The target, a UBC core domain-containing protein from Paramecium sonneborni (possibly one domain of the full protein): MQNQKIKILSNTAAQPQQNKIKILPDIKVDQDRQPFFSSLLDETLMTILTNGNKYNLFAYMDKDVVIEQFWNFEFEGQNVFKGKKISGVLKFQPDHPARPPKFYFNPVQSNGQVDQVIQHENIYGDHSLCIPMLNDQVWNQSNIPYDILQAIEHIFANPNWVEGSDAPANPIFSSKSEQEKKQIQLKQAKFLPDFKLNSE

The starting design, a 79-residue minibinder: DSYGIMFNVSRNKEKNEIIIRNFIPYEGKEYILDFYLSKKGKIDAEVDADVSEEFKQLLGQYVHEKEEFLRKKFLPFLQ

Backbone model:
Amino acid sequence: MQNQKIKILSNTAAQPQQNKIKILPDIKVDQDRQPFFSSLLDETLMTILTNGNKYNLFAYMDKDVVIEQFWNFEFEGQNVFKGKKISGVLKFQPDHPARPPKFYFNPVQSNGQVDQVIQHENIYGDHSLCIPMLNDQVWNQSNIPYDILQAIEHIFANPNWVEGSDAPANPIFSSKSEQEKKQIQLKQAKFLPDFKLNSE
Amino acid sequence: DSYGIMFNVSRNKEKNEIIIRNFIPYEGKEYILDFYLSKKGKIDAEVDADVSEEFKQLLGQYVHEKEEFLRKKFLPFLQ
């Protein structure tokens, strides 16, 4: 439901005094690289908009500096999660594309419960994504971010990384029967919001 | 502290415009400030709630600060 919208006119009075950029603890923000990440974001946004516009992608800008090294990504789940919003943060390393980005899923929020990791064959206990494309040792520098977004979405249709992995991301979940896996995920899906494109 | 203002970009194909949606925190609440960028470079801005005059002035400053940057960045999406 949309509230009534109020027009805002451009105003030159009183300027903000402070830069509010905050550095994330596990990956450095490199201000000299932000023009590169700005261009990368532009290309990715254009690709989303021309390829069915099925993703919500968010970035950050400050009053003085645009910070486009970290992207919030939202998409519709598949199978057990169909209709539900899956979301997380794509964090690019300062030397990208030499190294892949890292992706962290937002936890499942439940009434009275601590934040829960999405139970999935490709999701580590620290919420991070485990797929070969994003492994430092096999990363291909020609991968474009849109391909990464599609790969992230795809694990919910095809949770297929576990077989043949030397180190499964969630070995306890991976060892359960398909019926048990489905029931665990259905319980989590109940607490996820419905997916809606930000454009309405 | 925050990483700045979160934003999302979408297109209204029927009006041939780009919508830049900003998520503005203010006094413990989050407001949506939308920029509507037309093919000719006109930017209009709207917030999703009735806001105090003080906050409206701050939003107007934000619009002023970002207007040319957003035009330069996103107008090519309409070309």

The modelled site had two main parts. The target's extended N-terminal segment, around Ile6 and Ile8, paired with the binder's fourth strand and continued along its helix. The target's strand from Leu57 to Met61 paired with the binder's first strand, beside a target helix carrying Ser38, Asp42, Leu45 and Leu49. Every structure here, and every gain or loss in binding, is a computational estimate and was never measured. Each variant was compared with the baseline, the best design up to that point.

The first variant was Q61E+E65K+K66R, all in the binder's helix. Gln61 had hydrogen-bonded to the backbone of target Ala13, Glu65 had grazed target Gln15, and Lys66 had rested against target Met61 and Lys63. Computed binding fell sharply, and the model could not place the binder reliably. Glutamate cannot donate a hydrogen bond as glutamine does, which may have contributed.

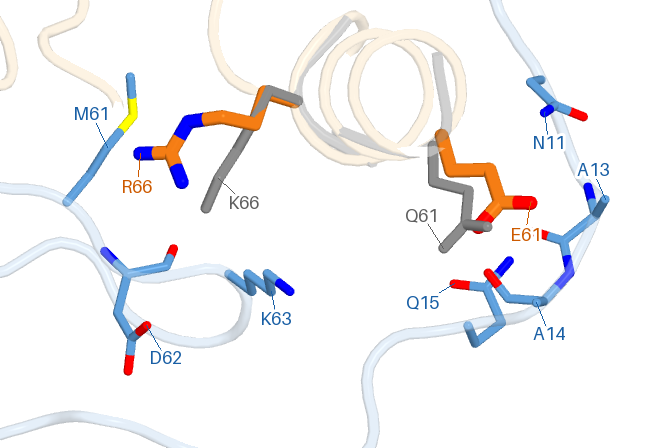
Q61E and K66R on the earlier pose near target Ala13, Met61 and Lys63, with old side chains gray, new ones orange and target residues blue. These views use one predicted model apiece and draw its polar contacts as dashes; a bond that most other predictions lack is treated as absent in the text.

R11Y+V47S+G60V came next. Binder Arg11 had touched target Leu49, Val47 had paired with target Ile6 and contacted Ile8, and Gly60 had shared a backbone hydrogen bond with target Asn11. By the model, this variant was far less likely to bind. Tyr11 still reached Leu49, but the pose shifted: Ser47 paired with target Lys7 and Leu9, and Val60 lost the bond to Asn11. Added bulk at the glycine may have helped displace the target's strand.

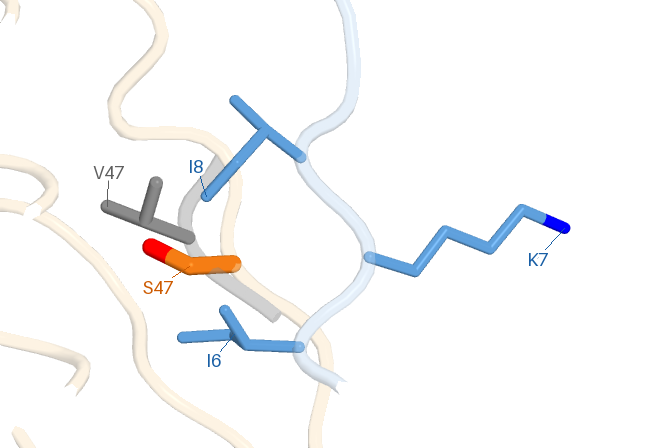
V47S beside target Ile6, Lys7 and Ile8.

In L33I+D44H+Q61E, the binder's Leu33 had sat against target Ile8, Asp44 had brushed target Lys7, and Gln61 had contacted target Ala13 and Ala14. Computed binding went down. His44 lay against Lys7, but Ile33 only skimmed Ile8 and Glu61 kept just Ala14. Binder Phe77 also lost target Leu45 and Leu49, so looser hydrophobic packing was a plausible cause.

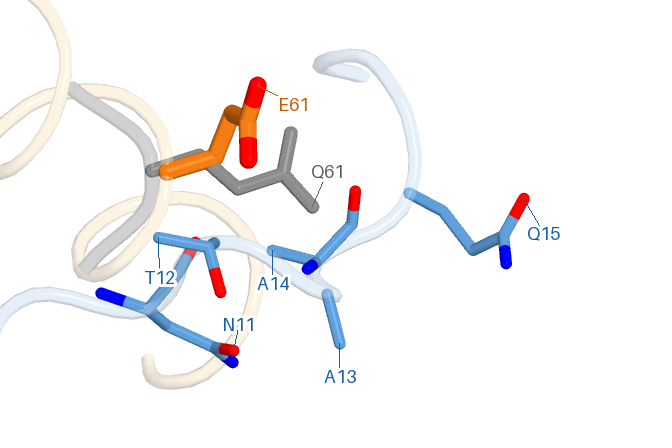
Q61E near target Ala13 and Ala14, with the old binder laid onto the new pose.

S2I+F23D+K73R changed binder Ser2, which had been close to target Lys20; Phe23, which had leaned on target Phe58; and Lys73, which had bonded to target Ser38, Asp42 and Glu68. The model found binding much less likely and gave no dependable pose. Arginine preserved the positive charge, so putting aspartate against a phenyl ring looked the more suspect change.

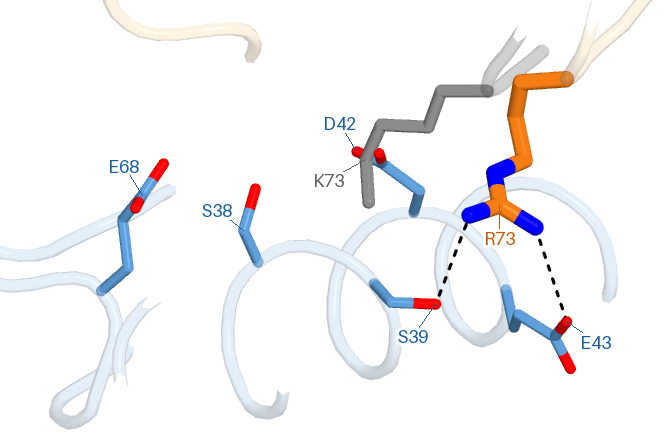
K73R among target Ser38, Asp42 and Glu68.

L33V+A45W+G60I involved three binder residues along the target's N-terminal segment. Leu33 had touched target Ile8, while Ala45 and Gly60 had made backbone bonds to target Ile8 and Asn11. Computed binding dropped steeply, with no clear placement. Two large side chains probably crowded the segment's path, and valine may have been too short to reach Ile8.

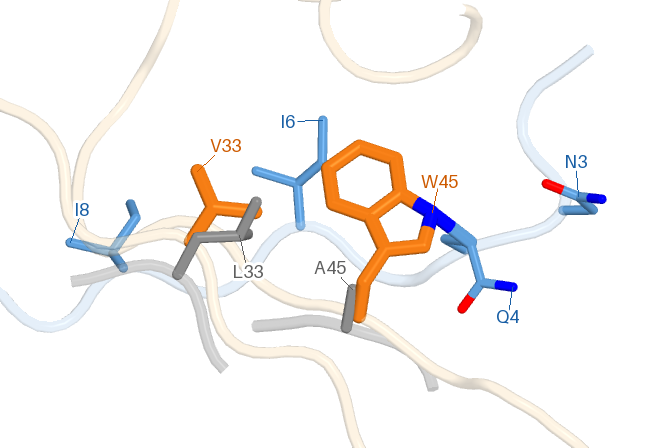
A45W and L33V near target Ile6 and Ile8.

Before Y3F+E65Q+F69Y, binder Tyr3 had lain against target Lys22 and Leu24, Glu65 had lightly touched target Gln15 and Lys63, and Phe69 had covered target Met61 and Val66. This variant was much less likely to bind, by the model, and its pose was uncertain. The edits were chemically mild, although a new hydroxyl at position 69 could have suited those nonpolar partners poorly.

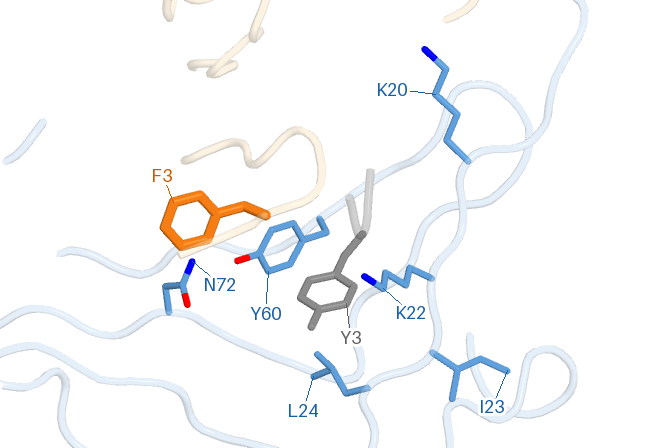
Y3F on the earlier pose, near target Lys22 and Leu24.

V9W+G60S+K66H replaced binder Val9, which had contacted target Leu45, along with Gly60 at target Asn11 and Lys66 at target Met61 and Lys63. Computed binding went far down, and no trustworthy complex emerged. Valine, isoleucine and now serine at position 60 had all appeared in poor variants. That suggested little room for any side chain there, though the bulky Trp9 could also have been responsible here.

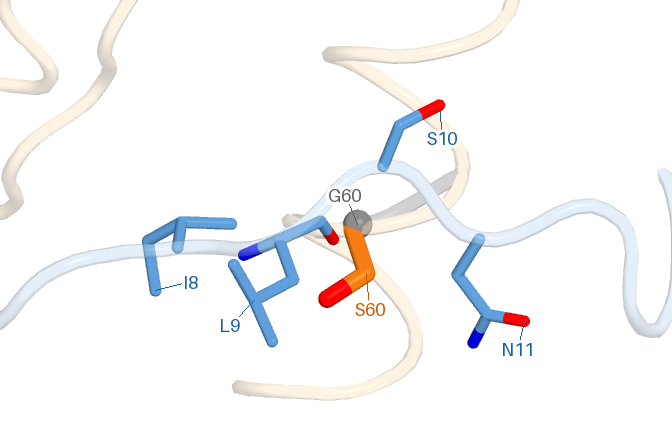
G60S on the earlier pose, beside target Ser10 and Asn11.

Next was G4Q+F7W+Q61D. Binder Gly4 had hovered near target Tyr60 to Asp62, Phe7 had paired with target Ala59 and nestled against Tyr60 and Met61, and Gln61 had bonded to target Ala13. Binding became far less likely in the model, which settled on no arrangement. Tryptophan may have been too large for the space beside the paired strands.

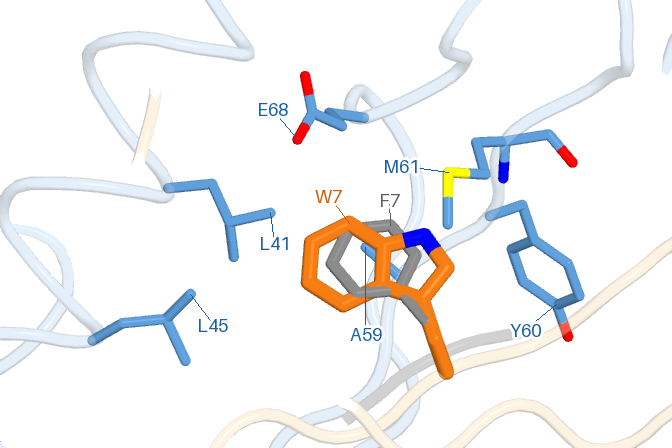
F7W on the earlier pose, among target Ala59, Tyr60 and Met61.

D1L+Y3F+V47S combined binder Asp1, which had no stable partner, with Tyr3 at target Lys22 and Leu24, and Val47 at target Ile6 and Ile8. The result was a large fall in computed binding. Leu1 found no partner either, and Phe3 left the old site to graze target Ile21 and Asp62. Ser47 kept its backbone bond to Ile6 but no longer packed against it. Serine therefore did not always shift the strand pairing, and lost packing at positions 3 and 47 was the likelier cost.

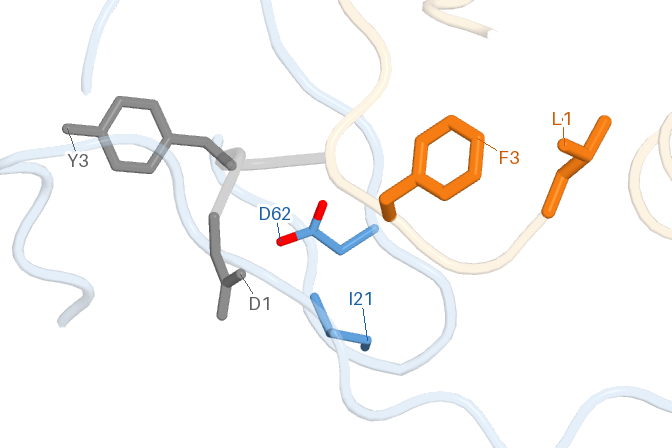
Y3F and D1L with target Ile21 and Asp62, the old binder laid onto the new pose.

In G4R+D50I+K73L, binder Gly4 and Asp50 had made only glancing contacts, near target Tyr60 and Ile6 respectively, while Lys73 had formed salt bridges with target Asp42 and Glu68. The model rated binding much less likely. Arg4 gained contact with target Tyr60 and Glu68, and Ile50 with target Gln4 and Ile6, but Leu73 hardly reached Asp42. The new packing apparently could not make up for the lost salt bridges and the hydrogen bond to target Ser38.

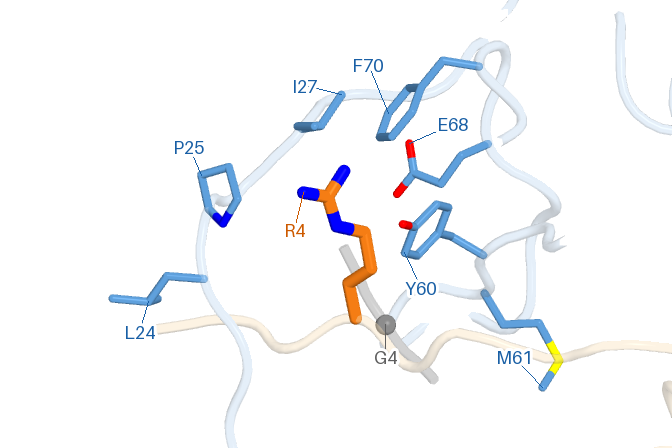
G4R near target Tyr60 and Glu68.

Y3E+L33H+V47M altered the binder's Tyr3, which had met target Lys22 and Leu24, and Leu33 and Val47, which had both contacted target Ile8. Computed binding plunged, leaving the pose unresolved. A polar histidine next to Ile8 and a carboxylate next to Leu24 were both plausible mismatches.

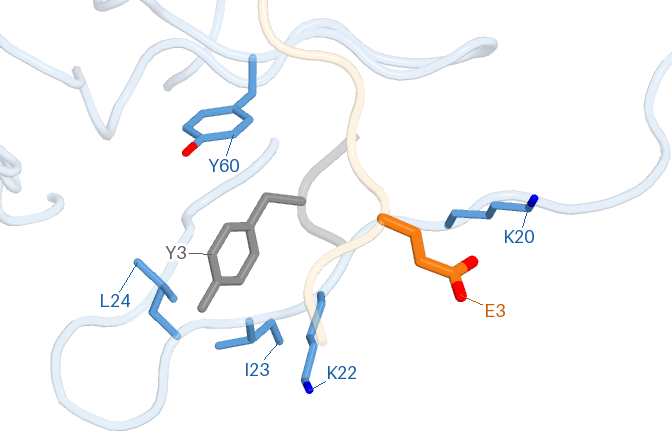
Y3E on the earlier pose, near target Lys22 and Leu24.

R21H+L33I+Y36Q followed. Binder Arg21 had bonded to the backbone of target Asn198 while sitting near the like charge of target Lys5. Tyr36 had hydrogen-bonded to that lysine, and Leu33 had touched target Ile8. By the model, binding was far less likely, with no credible placement. Ile33 had allowed a pose earlier, so shortening the side chains at 21 and 36 may have added to the damage.

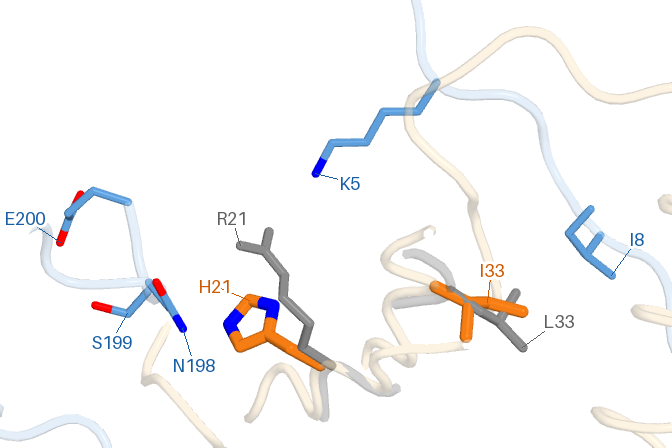
R21H and L33I with target Lys5, Ile8 and Asn198.

F7W+L33M+D34W changed binder Phe7 at target Ala59 to Met61, Leu33 at target Ile8, and Asp34, which had formed a salt bridge with target Lys5. Computed binding declined heavily, and the model offered no firm structure. Trp7 may again have crowded the strands, and Trp34 could not supply the negative charge.

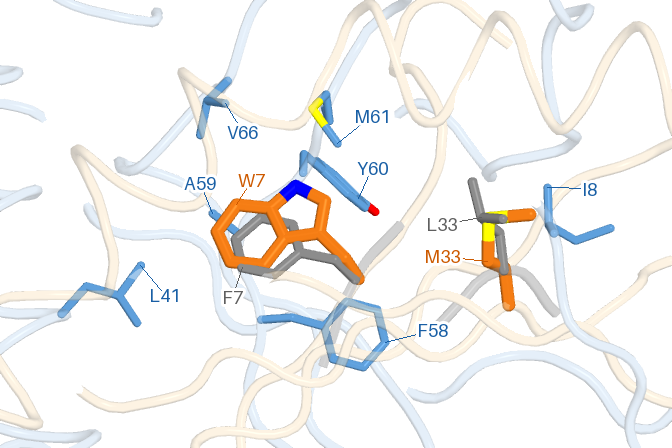
F7W and L33M with target Ile8, Ala59, Tyr60 and Met61.

For R21Q+F23Y+Q57A, the binder's old contacts were Arg21 with target Asn198, Phe23 with target Phe58, and the backbone of Gln57 with target Asn11. This variant was far less likely to bind, by the model, and could not be positioned with confidence. The contacts offered no clear explanation, since tyrosine kept the ring and alanine kept the backbone, though glutamine might have fallen short of Asn198.

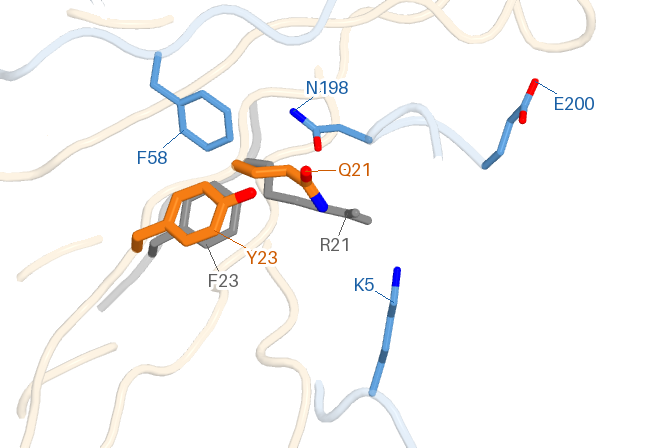
R21Q and F23Y near target Phe58 and Asn198.

D50E+H64Y+K73R edited binder Asp50, at the edge of target Ile6; His64, which had bonded to target Ser10 and touched Asn11 and Thr12; and Lys73, at target Ser38, Asp42 and Glu68. Computed binding went up, and the variant became the baseline. Glu50 stayed peripheral, Tyr64 lay against Asn11 and Thr12 without the Ser10 bond, and Arg73 kept both salt bridges. A broader ring or arginine's spread-out charge may have fitted better, but no edit could be credited alone. Arg73 had also been in the failed variant with F23D, so its presence did not guarantee a gain.

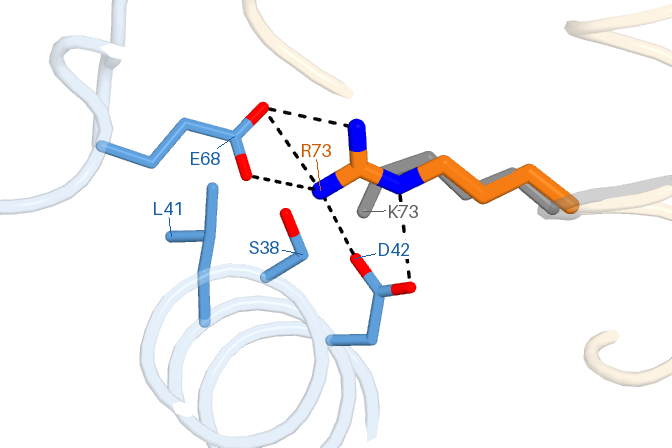
K73R with target Ser38, Asp42 and Glu68.

I18L+D48N+A49S was built on that baseline. Binder Ile18 had lacked a steady partner, while Asp48 and Ala49, in the loop after the fourth strand, had only brushed target Gln4 and its surroundings. The model judged it more likely to bind, so these edits were carried forward too. Leu18 grazed target Leu49, Asn48 lightly touched target Asn3 and Gln4, and Ser49 made a backbone hydrogen bond with Gln4. The loop probably adopted a shape that extended the strand pairing. Elsewhere, binder Phe7 gained target Val66, while binder Val9 lost target Leu45.

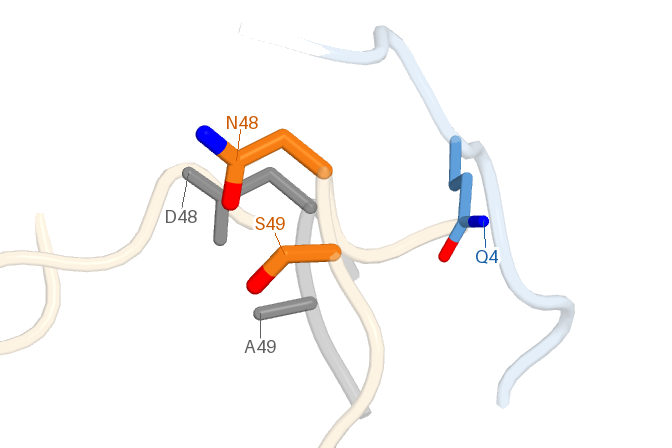
A49S and D48N beside target Gln4.

L18I+E50D+R73K restored three starting residues. Binder Leu18 had been near target Leu49, Glu50 near target Gln4 and Ile6, and Arg73 bonded to target Ser38, Asp42 and Glu68. Computed binding went down a long way. Ile18 lost its light contact, but Asp50 and Lys73 kept much the same partners. Elsewhere, binder Phe7 lost Val66 and binder Arg21 lost its bond to target Asn198. At least one of the replaced residues seemed to matter, although the local contacts did little to explain so large a drop.

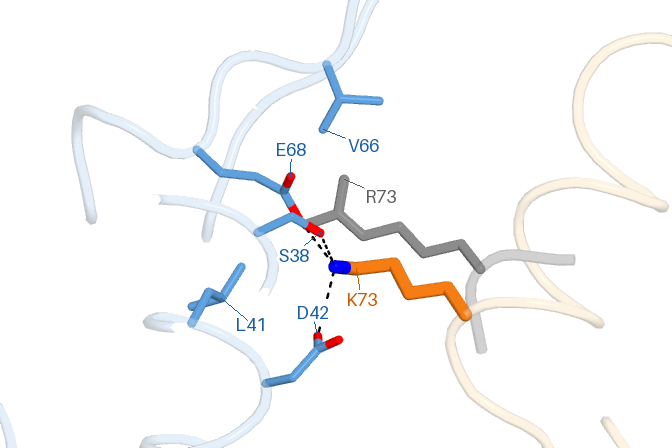
R73K with target Ser38, Asp42 and Glu68.

R11K+Q61R+R73F changed binder Arg11, which had just reached target Leu49; Gln61, which had rested on target Ala14; and Arg73, with its salt bridges to target Asp42 and Glu68. Binding was much less likely, by the model, and no reliable pose remained. Like leucine before it, phenylalanine at 73 could not pair with the acids, which was the most evident likely cause.

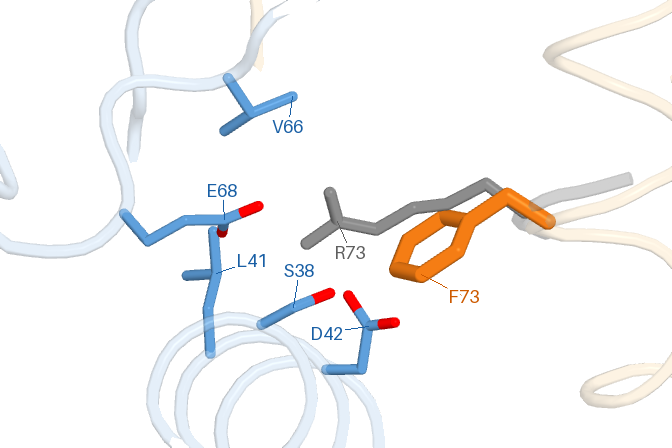
R73F on the earlier pose, near target Ser38, Asp42 and Glu68.

The best design overall carried I18L+D48N+A49S+D50E+H64Y+K73R. Its computed binding was far above that of the start, and its predicted interface was confident.

Its sequence: DSYGIMFNVSRNKEKNELIIRNFIPYEGKEYILDFYLSKKGKIDAEVNSEVSEEFKQLLGQYVYEKEEFLRKRFLPFLQ

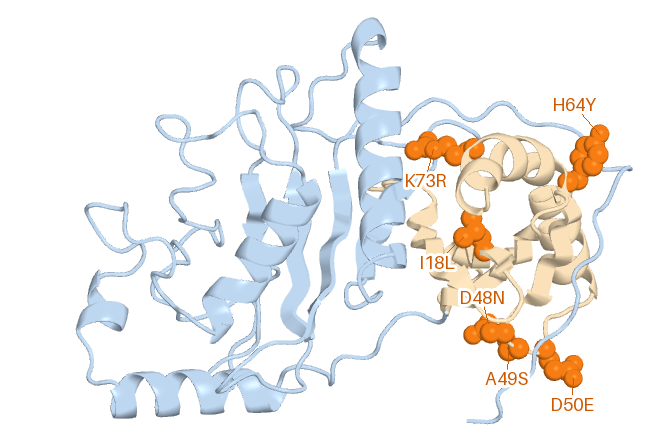
The final complex, with the target pale blue, the binder pale orange and the side chains that differ from the start as orange spheres.

The predictions favored a binder that pairs with the target's backbone in two places: binder Ile5 and Phe7 against target Met61 and Ala59, and binder Ala45, Val47 and Ser49 against target Ile8, Ile6 and Gln4. Around those pairings they favored closely fitting nonpolar side chains, with binder Leu33 and Val47 at target Ile8, Phe23 at target Phe58, and Phe7 and Phe69 at target Met61 and Val66. Tyrosines at binder positions 3 and 64 covered target Leu24 and the Asn11 to Thr12 stretch. Binder position 73 appeared to need a positive charge for target Asp42 and Glu68, with arginine in the best design, while Arg21 and Gln61 were best left in place.

The predictions disfavored any side chain tried at binder Gly60, tryptophan at 7, 9 or 45, replacements for Leu33 or Val47, and an uncharged residue at 73. Because edits always came in groups, these preferences were inferred from patterns across variants, and none was established for a single residue.